Designing an antibody against a halobacterial output domain-containing protein

A histidine on a glutamate-rich helical stretch is the landmark of this site on the target, a halobacterial output domain-containing protein from Haloferax volcanii. The binder was an antibody Fv. Every structure and ranking here came from computation, and none from experiment.

Target sequence: MEDRSFPDTDTETVRVQFENGPVFRVSKGLSLREIVAHLLTPGLDEELESTLEELHSAAERQAKNGVEPDFTVLLDGVPADFDTTIDSEGLTQIRILKDAD

Starting antibody: VH: EVKLVESGGGLVKPGGSLKLSCAASGFVFSIYEMSWVRQTADKRLEWVASIGLDGNTYYSGSVKGRFTISRDIARNILYLQMSSLRSEDTAMYYCARIGPGRIGADHWGQGTLVTVSS VL: DVVVTQTPLSLPVSLGDQASISCRSSEVKKEKYGYIFFEWYLQKPGQSPKLLIYKASKRAPGVPDRFSGSGSGTDFTLKISRVEAEDLGVYYCFDDDESSNKFGGGTKLEIK

Predicted starting complex, target first:
Amino acid sequence: MEDRSFPDTDTETVRVQFENGPVFRVSKGLSLREIVAHLLTPGLDEELESTLEELHSAAERQAKNGVEPDFTVLLDGVPADFDTTIDSEGLTQIRILKDAD
Amino acid sequence: EVKLVESGGGLVKPGGSLKLSCAASGFVFSIYEMSWVRQTADKRLEWVASIGLDGNTYYSGSVKGRFTISRDIARNILYLQMSSLRSEDTAMYYCARIGPGRIGADHWGQGTLVTVSS
Amino acid sequence: DVVVTQTPLSLPVSLGDQASISCRSSEVKKEKYGYIFFEWYLQKPGQSPKLLIYKASKRAPGVPDRFSGSGSGTDFTLKISRVEAEDLGVYYCFDDDESSNKFGGGTKLEIK
């Protein structure tokens, strides 16, 4: 697990936080699908880890088969798909709204 | 279904080179770490090399400096470039996918045989 | 380098027996982020290895609950509560350390 910056400092990375978890630095230009894989680390609280595992699986099913999850992913409150890239200089918060259907 | 198909094995003299390929399908290649693991004739297994999500590479001490792991995400291919081959590199080489969150090698190919002999 | 010693090399059993396989790492395996990264694999004749246990004690998807892993420090154990014919093959433990990953030498589980 790594939360270090890349060699060329903050100008080449973005900061993300999944729910109430730790803040991570990831490469600029990664898709949300790829970011989810980077966030899935062994050091997370069990509930966050479990939710990220579900998100990883859902992102993969959507990419392979077009199957949409029964939840919505929000980036700073705005719905986003798994192909969305994060390019904001500030912290982007990633949250999930679960479908009740 | 997840498929991993290795190729490029063969007979090579000591000091020679080979490049192995692993064609991957059935999963989103860019969101999984990948490894090479080899099995010698006595059935012992040895981890060879890994490549992480950000492209960082890791090598066993026995191959460091001689082997290079790489990938082509657009083509879904994992590679192992082997140089300065030795008789002890003779083995079946498996491509393996690493489960998310460092679960371990959750899928393996059928292997490709490398024989290093005079 | 880490050395992983796996015992026994051969384990003859009758179907329905309990089986126990041990691995010892030459270095104390410390927790990282609340987990001990240690795995178990089964290779059936003519097949590639298959993941059974990860993080010392968690079963991979589809692995029956008769398989259990345990251990800490230097000593790790795989137990099979009731051996079935499909369980026969060679078992390998794996000390999952980012830079010095090592397999045990294998244990052949076979019928008496």
């Amino acid at each position: 697990m790594e939360d270090r910056s890349f060699p060329d400092t903050d100008t080449e990375t973005v900061r993300v936080q999944f729910e109430n978890g730790p803040v991570f630095r990831v490469s600029k230009g990664l898709s949300l699908r790829e970011i989810v894989a980077h966030l899935l680390t062994p050091g997370l609280d069990e509930e966050l880890e479990s939710t990220l595992e579900e998100l990883h699986s859902a992102a993969e099913r959507q990419a392979k088969n077009g199957v949409e999850p029964d939840f919505t992913v929000l980036l700073d409150g705005v719905p986003a798909d798994f192909d969305t890239t994060i390019d904001s200089e500030g912290l982007t918060q990633i949250r999930i709204l679960k479908d009740a259907d | 279904e997840v498929k991993l198909v290795e190729s490029g094995g063969g007979l090579v003299k000591p000091g020679g080179s080979l490049k192995l390929s692993c064609a991957a399908s059935g999963f989103v290649f860019s969101i999984y770490e990948m490894s090479w693991v080899r099995q010698t004739a006595d059935k012992r297994l040895e981890w060879v090399a890994s490549i992480g999500l950000d492209g960082n590479t890791y090598y066993s001490g026995s191959v460091k400096g001689r082997f290079t792991i790489s990938r082509d995400i657009a083509r879904n291919i994992l590679y192992l470039q082997m140089s300065s081959l030795r008789s002890e590199d003779t083995a079946m080489y498996y491509c393996a996918r690493i489960g998310p969150g460092r679960i371990g090698a959750d899928h393996w190919g059928q292997g490709t045989l490398v024989t290093v002999s005079s | 380098d880490v050395v992983v010693t796996q015992t026994p090399l051969s384990l003859p059993v009758s179907l329905g027996d309990q089986a126990s396989i041990s691995c010892r790492s030459s270095e104390v395996k410390k927790e990282k982020y609340g987990y001990i990264f240690f795995e178990w694999y089964l290779q059936k004749p003519g097949q590639s290895p298959k993941l059974l246990i990860y993080k010392a004690s968690k079963r991979a998807p589809g692995v029956p609950d008769r398989f259990s892993g345990s251990g800490s420090g230097t000593d790790f154990t795989l137990k099979i509560s009731r051996v079935e014919a499909e369980d026969l093959g060679v078992y390998y433990c794996f000390d999952d350390d980012e830079s010095s990953n090592k397999f045990g030498g294998g244990t052949k589980l076979e019928i008496k």

H: and L: mark the antibody's heavy and light chains, each numbered sequentially. Residues without a prefix belong to the target, so H56 is the target's histidine.

At the start, CDR-H1 lay across the target's helices, with H:I31 and H:Y32 meeting H56. The light chain reached the loop at P42 and G43 and the helical E49. Each design was compared with the working design, the best up to that point.

Design 1. L:Y33L + L:K55Y ranked far lower than the start. L:Y33 in CDR-L1 had rested against P42 and G43, and L:K55 in CDR-L2 had formed a salt bridge with E49. Leucine lacks the flat ring that suits proline, and tyrosine lacks the charge that suits glutamate. Either loss could explain why the complex could no longer be placed reliably.

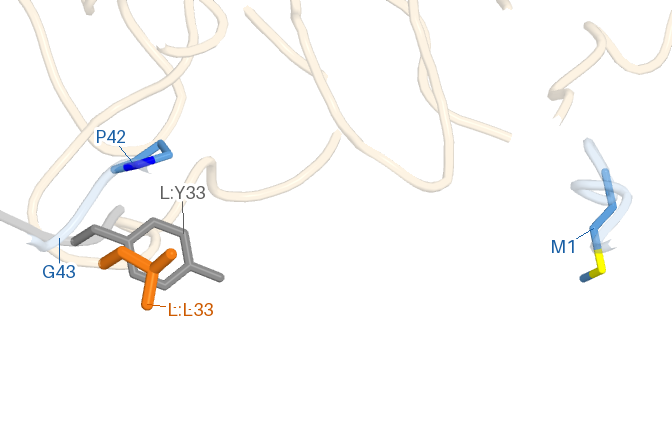
L:Y33L with target M1, P42 and G43, showing the old side chain in gray, the new one in orange and target residues in blue. Dashes in these pictures mark polar contacts in a single prediction; the text goes by what most predictions agree on, which may be fewer bonds.

Design 2. With H:Y32H + H:L53R, the ranking fell far, and the binding position became uncertain. H:Y32 had lain against H56 and E60 and hydrogen-bonded to E60, a reach that the shorter histidine may not match. H:L53 in CDR-H2 had covered A37 and H38, where a long, charged arginine probably fitted less well.

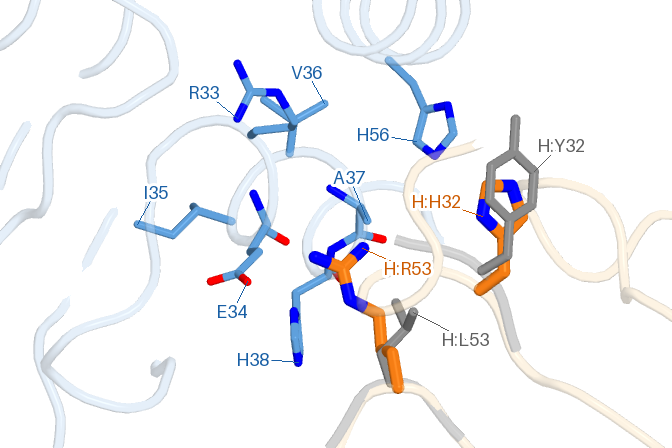
H:Y32H + H:L53R laid onto the earlier pose, with target R33 through H38 and H56.

Design 3. H:S30D + H:I31D ranked far lower. H:S30 had only grazed E34, but H:I31 had nestled among R33, E34, A37 and H56, its backbone hydrogen-bonded to H56. No dependable arrangement emerged, plausibly because the aspartates removed nonpolar bulk and brought negative charge close to E34.

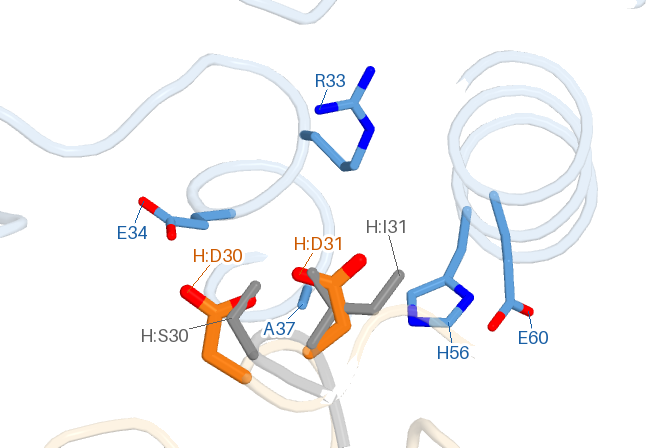
H:S30D + H:I31D laid onto the earlier pose, with target R33, E34, A37, H56 and E60.

Design 4. H:G26Q + L:F37I ranked higher and became the working design. In CDR-H1, H:Q26 kept the glycine's hydrogen bond to K64, which needed only the backbone. In CDR-L1, L:I37 gave up the phenylalanine's contact with P42, and L:Y35 lost its hydrogen bond to E49. These contacts did not explain the gain, and neither replacement could be credited alone.

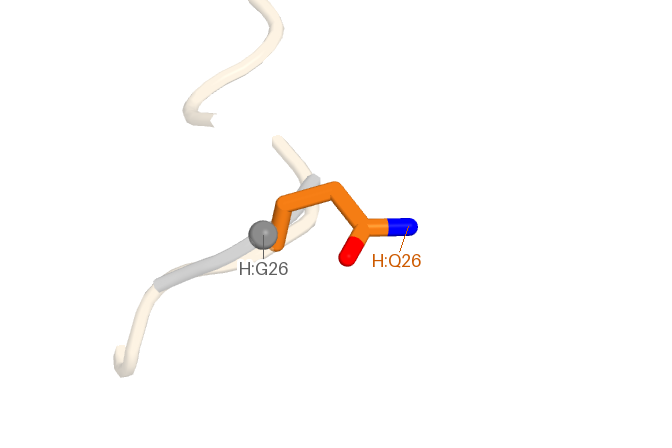
H:G26Q, with no target residue close enough to be drawn.

Design 5. H:R97N + H:P100L, both in CDR-H3, ranked far lower and left the fit unresolved. H:R97 had brushed E60, while H:P100 had sat against H56. Asparagine removed a positive charge near an acid, and leucine removed a ring that restrains the backbone, so the loop may have lost its shape.

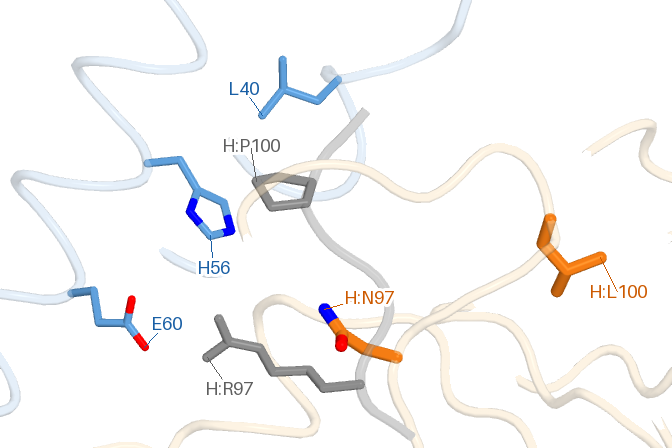
H:R97N + H:P100L laid onto the earlier pose, with target L40, H56 and E60.

Design 6. The pair H:G101R + H:R102M also ranked far lower. H:G101 had just reached L40, and H:R102 had leaned on P42. The new loop found no clear placement. Glycine permits tight turns and close approaches, so arginine may have been too bulky, though the methionine could have contributed.

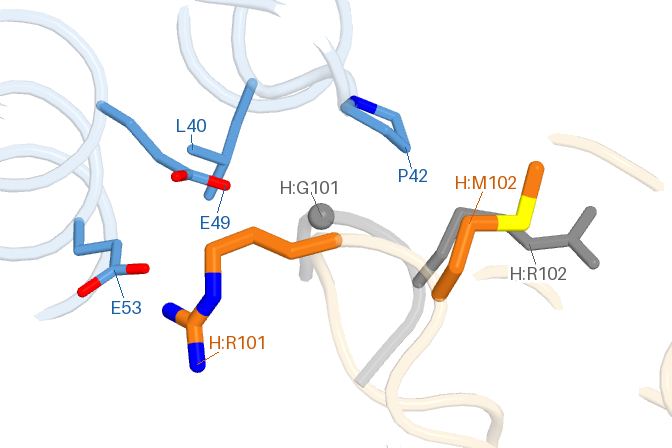
H:G101R + H:R102M with target L40, P42, E49 and E53.

Design 7. H:Q26Y + H:L53N ranked far lower, without a trustworthy model of the complex. Tyrosine could in principle have kept the backbone bond from H:Q26 to K64. Suspicion therefore fell more on the polar asparagine, which offered A37 and H38 less nonpolar surface than leucine, but the effects were not separated.

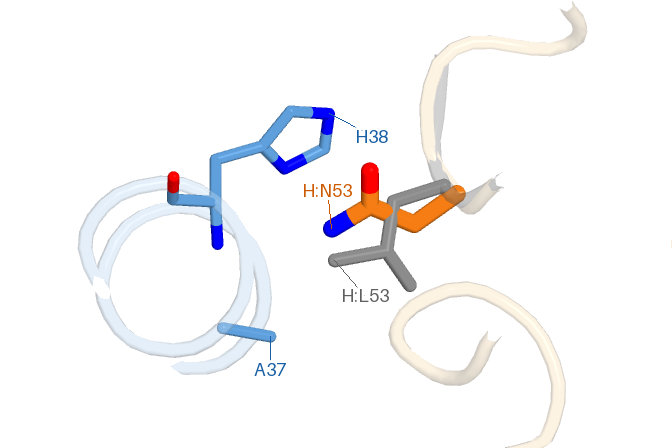
H:L53N laid onto the earlier pose, with target A37 and H38.

Design 8. H:I103K ranked higher and was carried forward. The isoleucine in CDR-H3 had made no lasting contact, whereas lysine formed a salt bridge with E53. The antibody also shifted, bringing H:V28 against K64 and L:Y35 against P42 and G43. This replacement alone earned the gain, probably by pairing a long, positive side chain with an available acid.

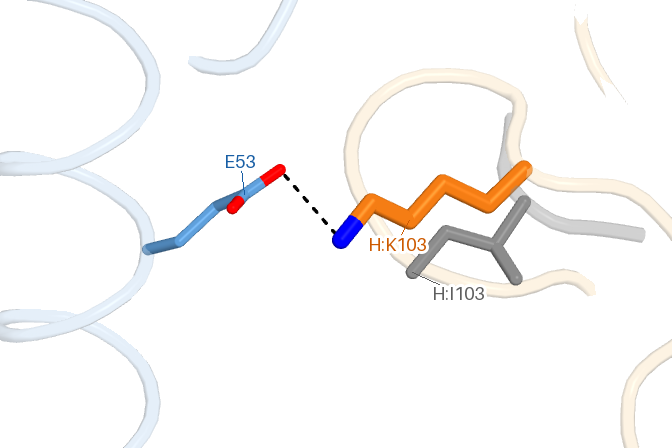
H:I103K with target E53.

Design 9. The single replacement H:F27Y ranked far lower. H:F27 had only skimmed E60 and K64, so its contacts hardly explained why one added hydroxyl left the docking uncertain. This position often supports the fold of CDR-H1 from within, and the hydroxyl may have disturbed that support.

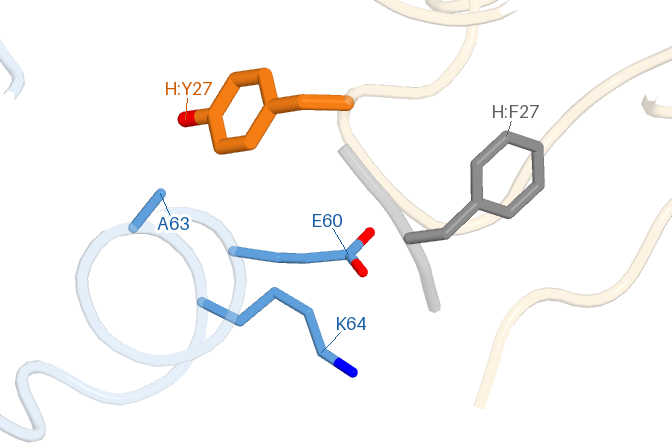
H:F27Y laid onto the earlier pose, with target E60, A63 and K64.

Design 10. For H:I31D + H:D54N, the ranking was far lower and no convincing complex formed in the model. H:I31 had by now added E60 to its neighbors, while H:D54 in CDR-H2 lay at the fringe of H38. As in design 3, an aspartate between E34 and E60 was the likelier problem.

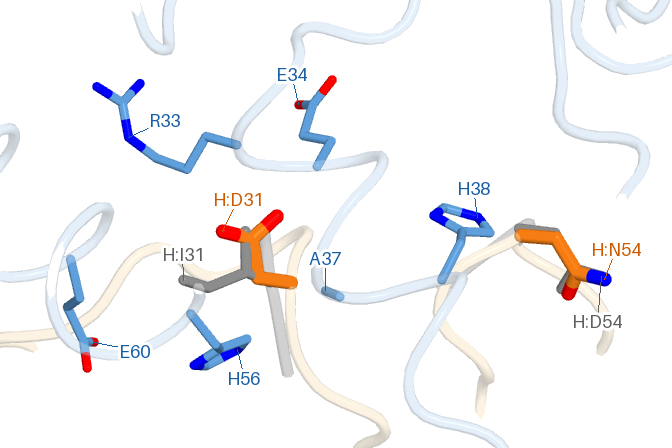
H:I31D + H:D54N laid onto the earlier pose, with target R33, E34, A37, H38, H56 and E60.

Design 11. H:Y32W + H:G101L ranked far lower, and the antibody's placement was doubtful. Tryptophan kept an aromatic face for H56 but lacked the hydroxyl that tyrosine could offer E60. Leucine added bulk where glycine had approached L40. Either might have spoiled the fit.

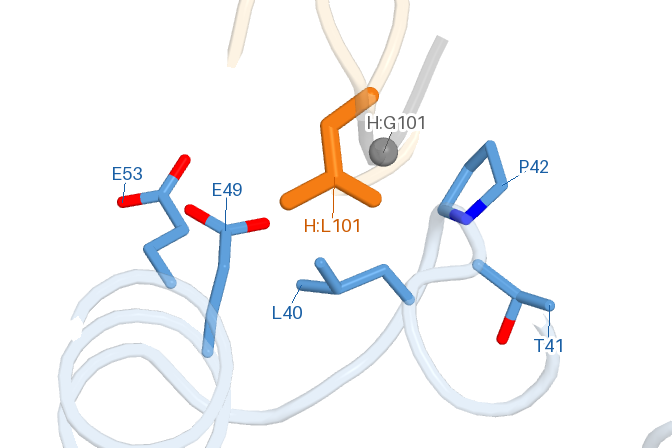
H:G101L with target L40, T41, P42, E49 and E53.

Design 12. H:Y32L + L:Y33W ranked far lower, again with no secure orientation. Leucine removed both the ring beside H56 and the side-chain bond to E60, while tryptophan enlarged the ring against P42 and G43. Both tyrosines may have suited their sites closely, although neither was ever changed alone.

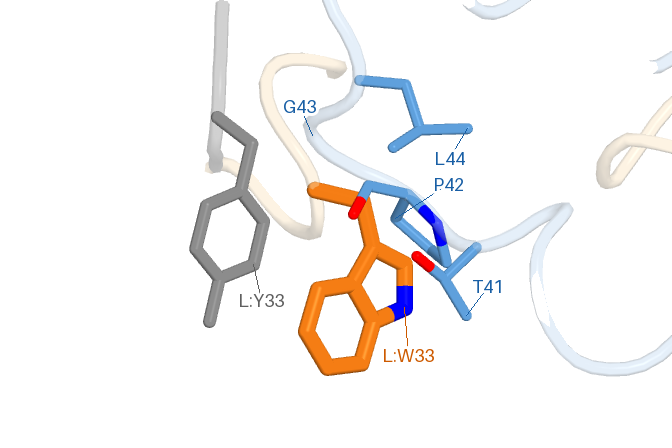
L:Y33W laid onto the earlier pose, with target T41, P42, G43 and L44.

Design 13. H:K103G + L:Y35N ranked lower. Glycine abolished the salt bridge to E53. L:Y35 had lain against P42 and G43 and hydrogen-bonded to the G43 backbone, but the smaller asparagine only skirted G43, L44 and E49. The antibody shifted, and the losses on both chains probably contributed to the drop.

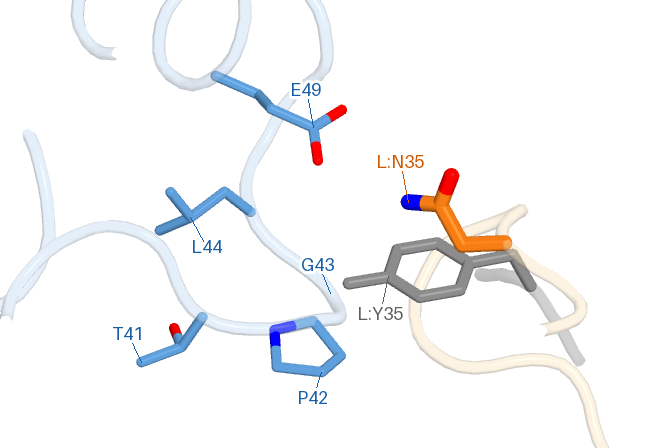
L:Y35N with target T41, P42, G43, L44 and E49.

Design 14. H:I31N + H:L53V ranked far lower and could not be positioned with confidence. Asparagine put a polar group into the isoleucine's niche beside A37 and H56, and valine shortened the leucine's reach toward A37 and H38. Neither added charge, suggesting that nonpolar shape mattered here too.

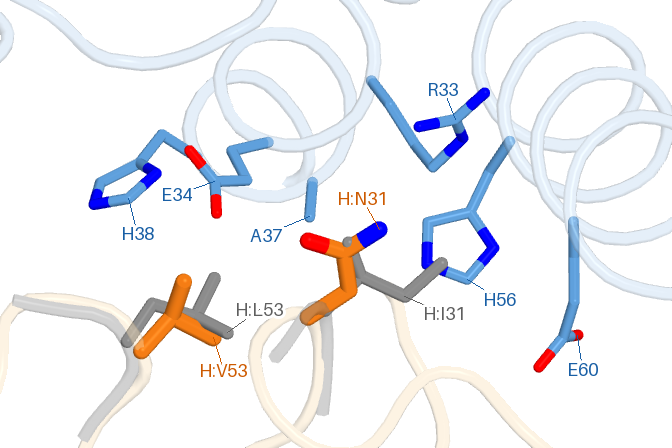
H:I31N + H:L53V laid onto the earlier pose, with target R33, E34, A37, H38, H56 and E60.

Design 15. H:D54N + H:R102V ranked higher and became the working design. H:N54 traded a marginal contact with H38 for packing against F6, and H:V102 kept the contact with P42. Meanwhile, H:V28 lost its packing with K64, and L:Y35 its packing with P42 and G43. Uncharged side chains may have suited F6 and P42 better, though the credit could not be divided. The result also pointed to H:I31D as the main liability in design 10.

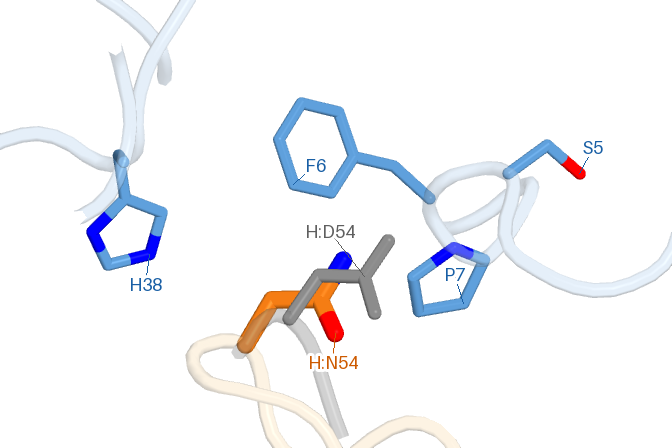
H:D54N with target S5, F6, P7 and H38.

Design 16. On its own, H:G101L ranked far lower. Glycine had lightly touched L40 and E49, whereas leucine pressed against E49 and E53. H:V102 lost P42, and H:K103 lost its salt bridge to E53. The bulk apparently displaced more useful neighbors, consistent with designs 6 and 11.

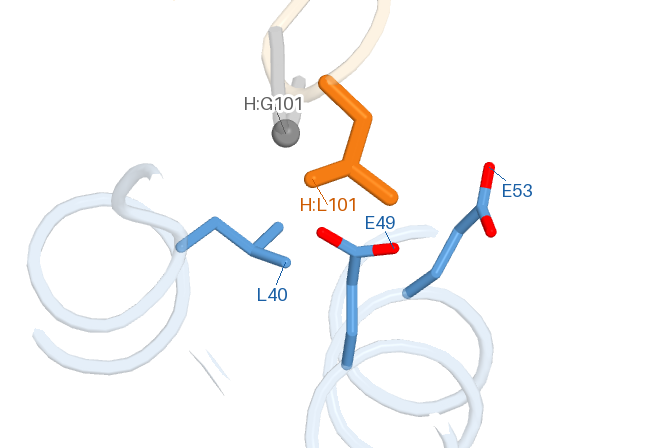
H:G101L with target L40, E49 and E53.

Design 15 was the best overall and ranked far higher than the start, with a confidently predicted interface. It carried H:G26Q + H:D54N + H:R102V + H:I103K + L:F37I.

Final antibody: VH: EVKLVESGGGLVKPGGSLKLSCAASQFVFSIYEMSWVRQTADKRLEWVASIGLNGNTYYSGSVKGRFTISRDIARNILYLQMSSLRSEDTAMYYCARIGPGVKGADHWGQGTLVTVSS VL: DVVVTQTPLSLPVSLGDQASISCRSSEVKKEKYGYIIFEWYLQKPGQSPKLLIYKASKRAPGVPDRFSGSGSGTDFTLKISRVEAEDLGVYYCFDDDESSNKFGGGTKLEIK

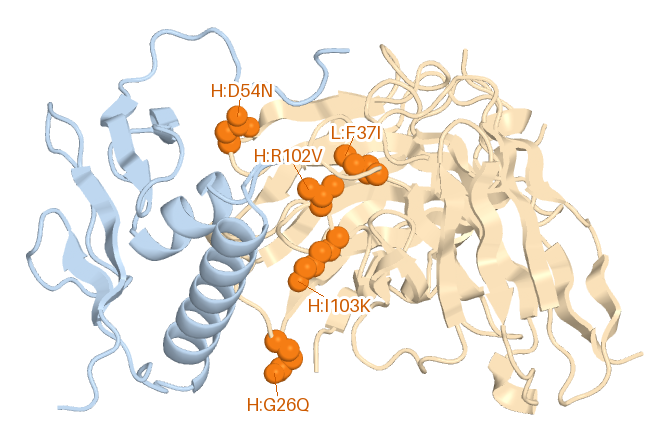
The final complex, with the target in pale blue, the antibody in pale orange and side chains that differ from the start as orange spheres.

The predictions favored a close fit around the target's A37, H56 and E60: nonpolar H:I31 and H:L53, proline at H:100, and tyrosine at H:32 to bond with E60. Backbone bonds from H:Q26, H:V28 and H:I31 secured CDR-H1. At the target's loops, the favored design set L:Y33 and H:V102 against P42, bonded L:Y35 to G43, and placed H:N54 and H:N56 against F6.

The acidic helix favored lysines, with H:K103 at E53, L:K55 at E49 and L:K58 at E46, although only the first was tested in isolation. The clearest things to avoid were leucine in place of H:G101 and tyrosine in place of H:F27. Paired replacements also argued against polar residues at H:31, departures from leucine at H:53, and loss of the interface tyrosines.